# Reshaping a nanobody's interface with a BACK domain

The starting design was a nanobody (VHH) modelled against the helices and C-terminal tail of a bilaterian BPM/SPOP BACK domain-containing protein. Nothing was measured in a lab: every structure and outcome came from a predictive model.

Target sequence: MDLLVAADKYGLERLKAMCEKAVSSNLCEVNAAEVLVLADMHSAHQLKSLALKYICGHASAVKETAGWQNMIRRHPALALEVSTELLARATFPAPPLPVKRMTNE

Starting nanobody: QVQLQESGGGLVQAGGSLRLSCAASERTSSINNIGWFRQAPGREREFLAQISVRYGITYYAESVKDRTTISRDNAKNTVYLEMNNLNADDTGIYFCAALVIYPSRGGEYETYWGQGTQVTVSS

Folding the sequences together gives this model.
Amino acid sequence: MDLLVAADKYGLERLKAMCEKAVSSNLCEVNAAEVLVLADMHSAHQLKSLALKYICGHASAVKETAGWQNMIRRHPALALEVSTELLARATFPAPPLPVKRMTNE
Amino acid sequence: QVQLQESGGGLVQAGGSLRLSCAASERTSSINNIGWFRQAPGREREFLAQISVRYGITYYAESVKDRTTISRDNAKNTVYLEMNNLNADDTGIYFCAALVIYPSRGGEYETYWGQGTQVTVSS
Repeated sequence: MDLLVAADKYGLERLKAMCEKAVSSNLCEVNAAEVLVLADMHSAHQLKSLALKYICGHASAVKETAGWQNMIRRHPALALEVSTELLARATFPAPPLPVKRMTNE
Repeated sequence: QVQLQESGGGLVQAGGSLRLSCAASERTSSINNIGWFRQAPGREREFLAQISVRYGITYYAESVKDRTTISRDNAKNTVYLEMNNLNADDTGIYFCAALVIYPSRGGEYETYWGQGTQVTVSS
């Protein structure tokens, strides 16, 4: 994490990509929200997508972590992004409707 | 209003592949997710795959995940579905759908459906 912050600060794009890969291979329930926050802050786009996918697949456990609580409190715009993606995943796939009336539900 | 147009359907040989396109009338950046569904006569509409347009995150129905790929081309406002190793049970009308979520309205959302494209798998 500290190496990623330094690589971003000094524009070392190759080193930044290596840090993203290393962080992504260590994703787990207890660090996923913190990783998402850091990836968003440092424009690590691939890592952000991977962390977001992880959170969506492990939401119950991730929501119990200190990292999640910190994200909700200190990063409300990012928290909204996460909540929106969780809603989209849960809504799609919705159970099929008998007719073409899948609006505002 | 989002309008969707499916294309790429038709007659396919068993064991073959299909590649369907879903072109959106709006920039895909305003759409949260695009998904693919299918419906055989007398059966319920079945979810196949979806993609988060903004993040590129994909989700697949377990029954088809081994032979199905969803992808996007945001420059063309188009999402694609590829499916390999087709069989007669894959015959049906394939629909794309777009989900638009309004975060400023407490998470209200709308779903927009295409007209569908027929895929027929010959034995």

Numbering is sequential along each chain rather than by an antibody scheme. The nanobody surrounded target Phe92 with Asn33 of CDR1, framework Phe37, Gln50 of CDR2, and Ala97, Leu99 and Thr111 of CDR3. CDR2 also met a largely charged patch of target Leu52, Lys53, Glu81, Glu85 and Arg89, while CDR3 ran along the target helix from Leu80 to Thr91.

Each candidate was made from, and compared with, the best design so far, called the parent.

## CDR2 and the surroundings of target Phe92

I57V/Y109I was predicted to bind more weakly than the starting design. Ile57 in CDR2 had rested against target Leu52 and Lys53, and Tyr109 in CDR3 against target Thr91. Both replacements were smaller and may have left gaps, but the model could not place the candidate reliably, so its contacts were unknown.

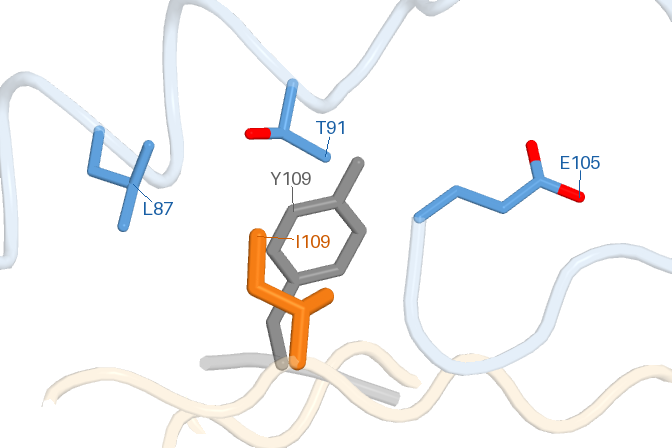
Y109I overlaid on the parent's pose, with the old side chain gray, the new one orange, and target Leu87, Thr91 and Glu105 blue. Throughout, dashed lines are the polar contacts of just the one model drawn; only those that persist from model to model count as bonds in the text.

Y55S/Y59E, both in CDR2, scored below the parent. Binder Tyr55 had touched target Leu52 and made hydrogen bonds to target Glu81 and, through its backbone, Ser49. Binder Tyr59 had leaned on target Arg89. No dependable pose emerged. Glutamate could in principle pair with arginine, but serine was probably too short to replace the tyrosine's side-chain contacts.

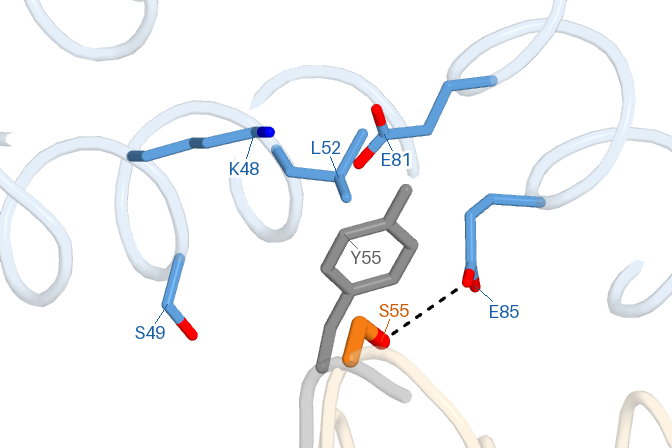
Y55S beside target Ser49, Leu52, Glu81 and Glu85.

G35Y/Y109E was predicted to be tolerated, without displacing the parent. In CDR1, Gly35 had only grazed target Phe92, whereas tyrosine hydrogen-bonded to the target backbone at Ala88 and Thr91 and met Pro93. Binder Glu109 traded packing on target Thr91 for a hydrogen bond. The pose shifted, adding contacts elsewhere but drawing binder Asn33, Gln50 and Leu99 out of their packing with target Phe92, so gains and losses may have cancelled.

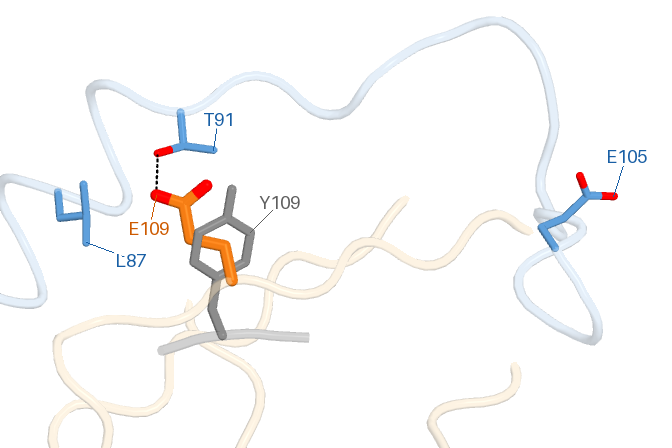
Y109E beside target Leu87, Thr91 and Glu105.

By the model, T58R/A97L was less likely to bind. Thr58 in CDR2 had lain at the fringe of target Lys53, and Ala97 in CDR3 directly against target Phe92. Arginine might have repelled the lysine, or leucine crowded the ring, but the structure was too uncertain to tell.

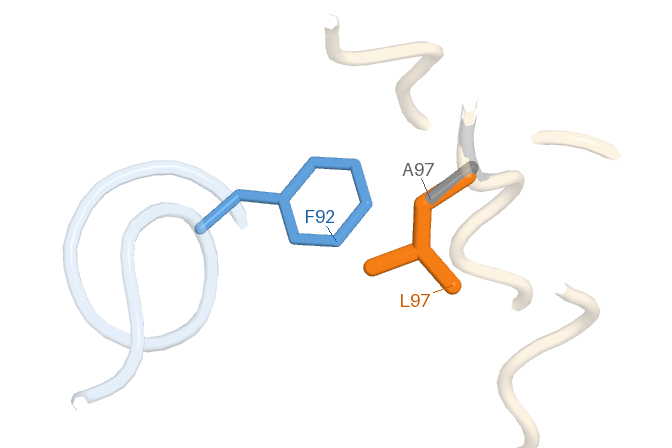
A97L overlaid on the parent's pose, next to target Phe92.

T58W/Y59D scored about level with the parent and was not kept. Unlike threonine, binder Trp58 lay against target Lys53 and hydrogen-bonded to it through its own backbone. Binder Asp59 preserved the tyrosine's contact with target Arg89 and added a salt bridge. The charges were complementary, and the contacts did not explain why no benefit followed.

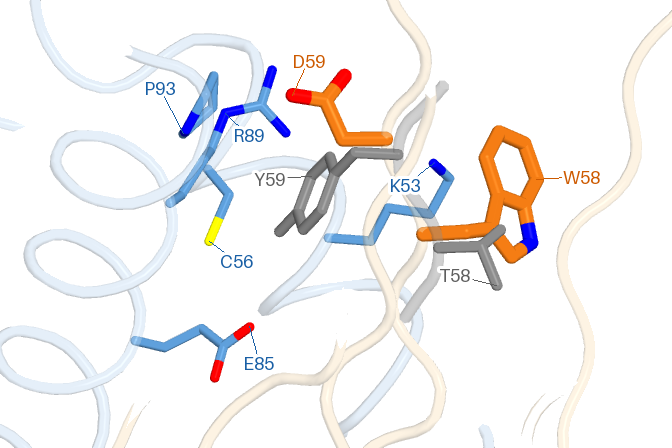
T58W/Y59D among target Lys53, Cys56, Glu85 and Arg89.

## The target helix between CDR2 and CDR3

P103V/T111Q, both in CDR3, left predicted binding about unchanged, and the parent stayed. Valine retained the proline's contact with target Leu80 and also reached Thr84. Glutamine gave up the threonine's packing on target Phe92 and Met102 and merely skimmed the surface. Either these changes balanced, or the threonine had contributed little.

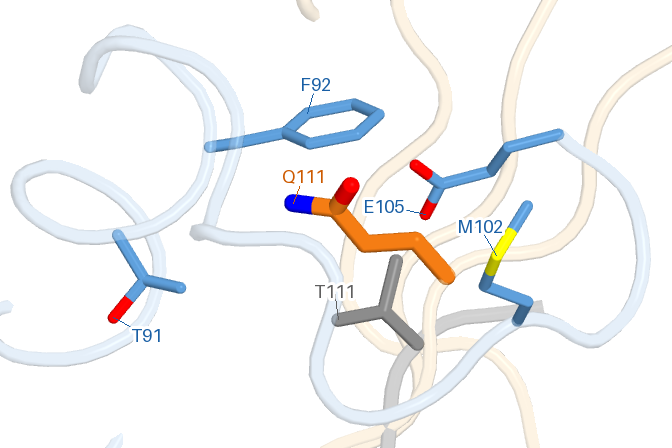
T111Q near target Thr91, Phe92 and Met102.

Q50L/G107N was predicted to be damaging. Gln50 in CDR2 had both pressed against target Phe92 and hydrogen-bonded to its backbone, while Gly107 in CDR3 had hardly reached target Leu87. Leucine's side chain cannot form that bond, a plausible cost, although the candidate lacked a trustworthy pose and losing a flexible glycine could also have mattered.

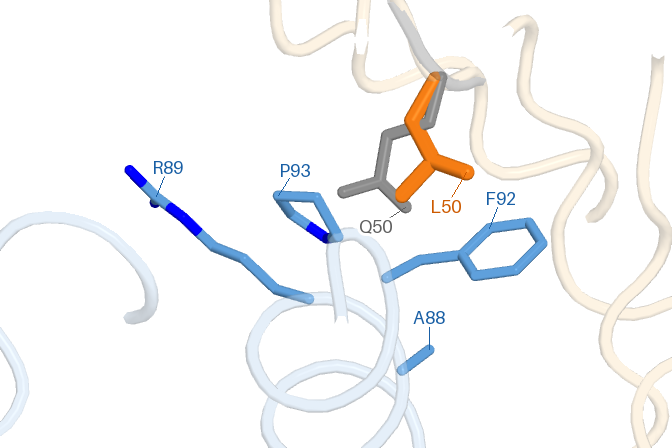
Q50L overlaid on the parent's pose, with target Ala88, Arg89, Phe92 and Pro93.

Weaker binding was predicted for Y55R/G107R. The model found no convincing placement for it. Arginine at binder position 55 might have paired with target Glu81, but it removed the ring that had covered target Leu52. The second arginine put bulk and charge where glycine had only brushed target Leu87.

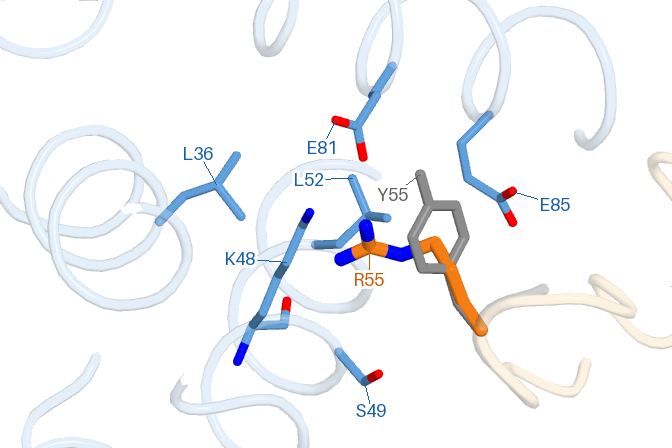
Y55R overlaid on the parent's pose, with target Lys48, Leu52, Glu81 and Glu85.

G35F/I101V scored below the parent. Ile101 in CDR3 had spanned target Thr84, Leu87 and Ala88, and the shorter valine may have covered them less well. Near target Phe92, phenylalanine added bulk without the hydroxyl of the tyrosine tolerated earlier at binder position 35. With the pose unresolved, neither explanation could be checked.

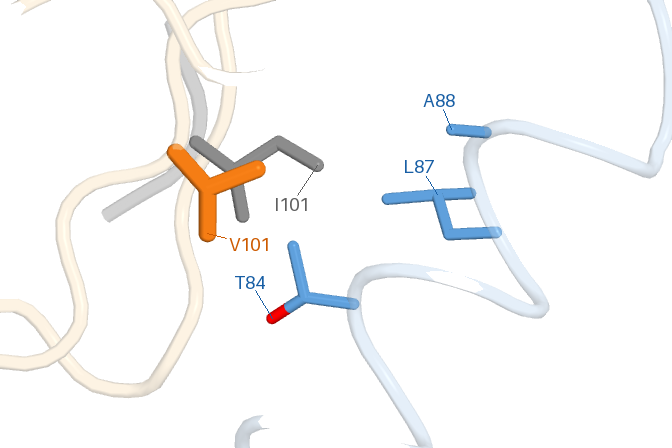
I101V facing target Thr84, Leu87 and Ala88.

The CDR2 pair Y55V/I57A made binding less likely, by the model. Both original side chains had rested on target Leu52, with the tyrosine also bonding to target Glu81 and the isoleucine meeting target Lys53. Trimming both probably removed much of the loop's hydrophobic contact, and no clear binding mode remained.

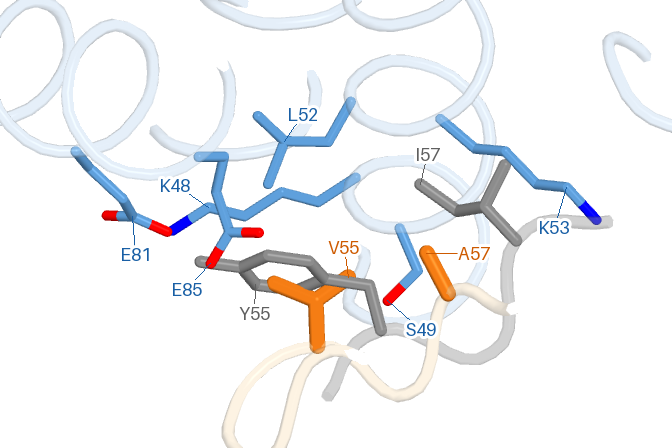
Y55V/I57A near target Leu52, Lys53, Glu81 and Glu85.

A98S/T111F was predicted to be tolerated and was not carried forward. In CDR3, Ala98 had scarcely met target Phe92, and serine made no consistent contact. Binder Phe111 settled on target Leu86, Leu87 and Ala90 instead of the threonine's partners, Phe92 and Met102. That hydrophobic patch suited a ring, but the nanobody sat in a different pose, so the result said little about the original site.

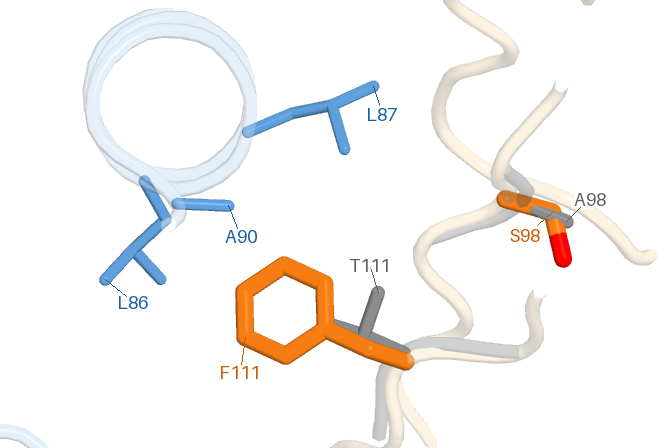
A98S/T111F with target Leu86, Leu87 and Ala90, the parent overlaid on the new pose.

## The CDR1 edge and the flanking hydrophobic contacts

N32Y/G35T, both in CDR1, was predicted to bind more weakly. Binder Asn32 and Gly35 had made only glancing contact with target Thr84 and Phe92, respectively, and the candidate could not be positioned with confidence. Lost contacts offered no explanation, though the larger side chains may have disturbed the loop itself.

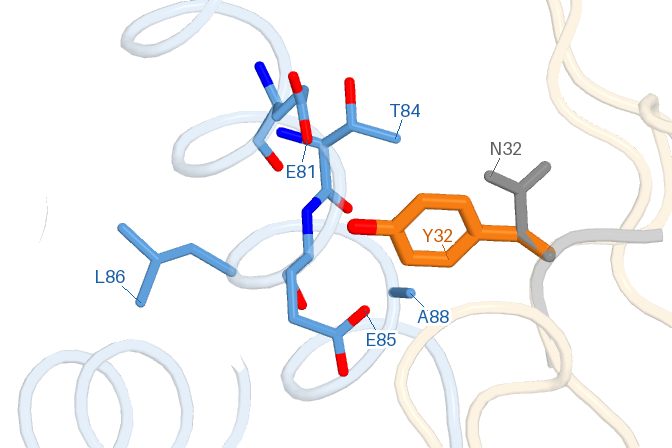
N32Y overlaid on the parent's pose, near target Glu81, Thr84, Glu85 and Ala88.

The model judged Y55F/L99F damaging. Phenylalanine at binder position 55 retained a ring for target Leu52 but had no hydroxyl for target Glu81. Leu99 in CDR3 had fitted among target Ala88, Thr91 and Phe92, where a rigid ring might have been too large. The pose was uncertain, and either mutation could have been responsible.

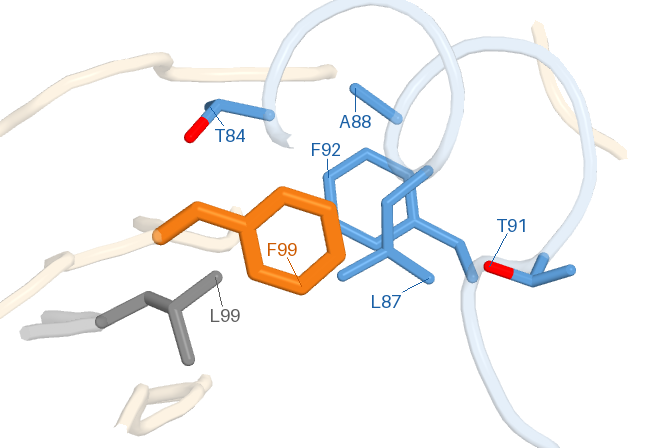
L99F among target Leu87, Ala88, Thr91 and Phe92.

Y55F/I57S scored below the parent and gave no reliable pose. The hydrogen-bond donor for target Glu81 was again missing, and a small polar serine replaced the isoleucine that had covered target Leu52 and Lys53. Two setbacks involving Y55F suggested that the donor mattered, but neither separated it from its companion mutation.

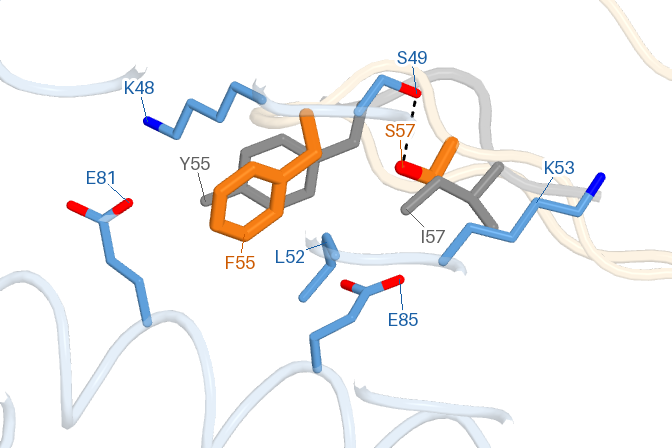
Y55F/I57S beside target Leu52, Lys53, Glu81 and Glu85.

## The target's charged patch and proline-rich tail

I34V/Y59H was predicted to bind more tightly and became the parent. In CDR1, Val34 remained as marginal to target Phe92 as isoleucine had been. In CDR2, His59 lay against target Arg89 as tyrosine had, and binder Gln50 now reached that arginine too. The smaller ring may have allowed a closer fit, or valine may have adjusted the nanobody's core, but the contacts changed too little to decide.

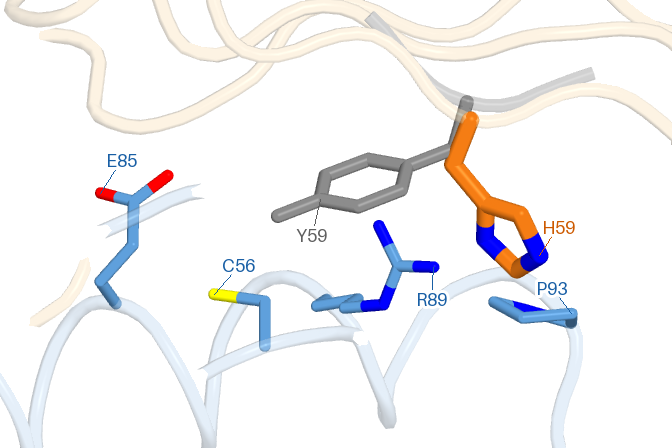
Y59H with target Cys56, Glu85, Arg89 and Pro93.

Y55H/T111Y scored far above this parent and replaced it, with I34V/Y59H retained. Binder His55 kept the tyrosine's contacts with target Leu52 and Glu85 and its hydrogen bond to target Glu81, and also packed against that glutamate. Unlike the earlier replacements there, histidine offered both a ring and a donor. In CDR3, Thr111 had rested only on target Phe92. Tyr111 kept that contact, extended to target Pro95 and Pro96, and hydrogen-bonded to the target backbone at Thr91 and Phe92. Aromatic rings stack well on prolines, and the hydroxyl supplied polarity that phenylalanine lacked.

The pose shifted as well. Binder Phe37 gained target Pro93 and Pro95, binder Arg54 left the like-charged target Lys48 for Glu81, and binder Ile101 lost target Thr84. Although contacts changed more at position 111 than at 55, neither mutation could be credited alone.

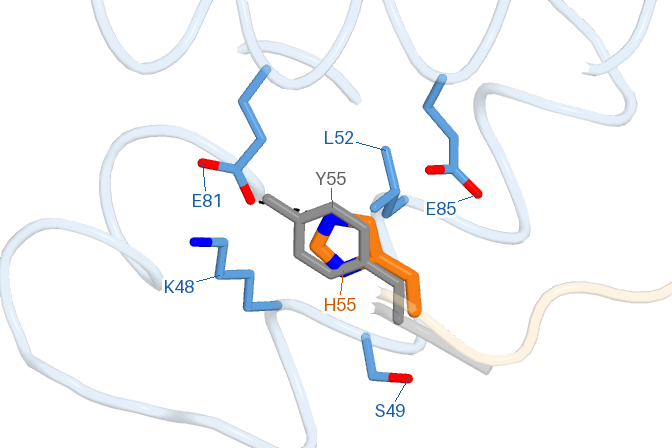
Y55H among target Lys48, Leu52, Glu81 and Glu85.

N32M/I57R was predicted to bind far more weakly than the updated parent. Binder Asn32 had been peripheral to target Thr84 and Ala88, whereas Ile57 had nestled among target Leu52, Lys53, Cys56 and Glu85. A long, charged arginine probably fitted poorly beside the lysine, despite the nearby glutamate. No credible pose was obtained, and methionine may have contributed too.

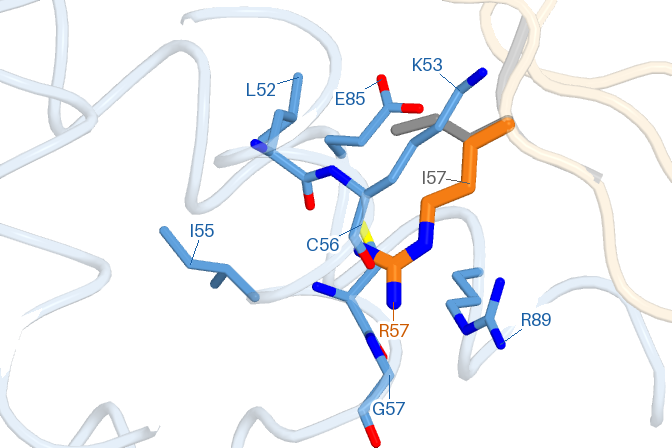
I57R overlaid on the parent's pose, with target Leu52, Lys53, Cys56, Glu85 and Arg89.

## The interface as a whole

The best design carried I34V/Y55H/Y59H/T111Y. It scored far above the starting nanobody, and its interface was predicted with moderate confidence.

Final nanobody: QVQLQESGGGLVQAGGSLRLSCAASERTSSINNVGWFRQAPGREREFLAQISVRHGITHYAESVKDRTTISRDNAKNTVYLEMNNLNADDTGIYFCAALVIYPSRGGEYEYYWGQGTQVTVSS

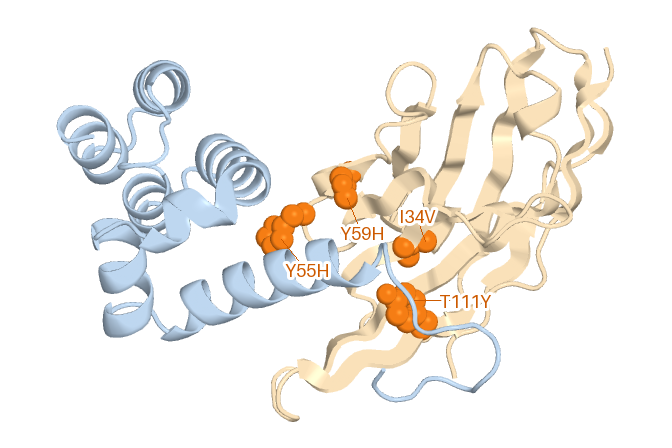
The final complex, with the target pale blue, the binder pale orange, and the side chains of I34V/Y55H/Y59H/T111Y as orange spheres.

The predictions favored a binder that enclosed target Phe92 with framework Phe37 and Phe47, polar Asn33 and Gln50, small Ala97 and aliphatic Leu99, while Ile101 covered the adjoining target helix. At binder position 111, the favored design had a tyrosine that reached both the target's backbone and its prolines. Candidates with glutamine or phenylalanine there only broke even.

In CDR2, the predictions favored a ring at position 55 able to donate a hydrogen bond to target Glu81, isoleucine at 57 against target Leu52 and Lys53, and histidine at 59 beside target Arg89, together with Val34 in CDR1. Binder Ser52 and Arg54 supplied polar partners for target Glu85 and Glu81, respectively.

The changes to avoid, by the model, were shrinking or charging binder Ile57, removing the ring or donor at 55, enlarging Ala97 or Leu99, and making Gln50 nonpolar. Because mutations always came in pairs, these preferences were inferences, best supported at positions 55 and 57, where the pattern recurred.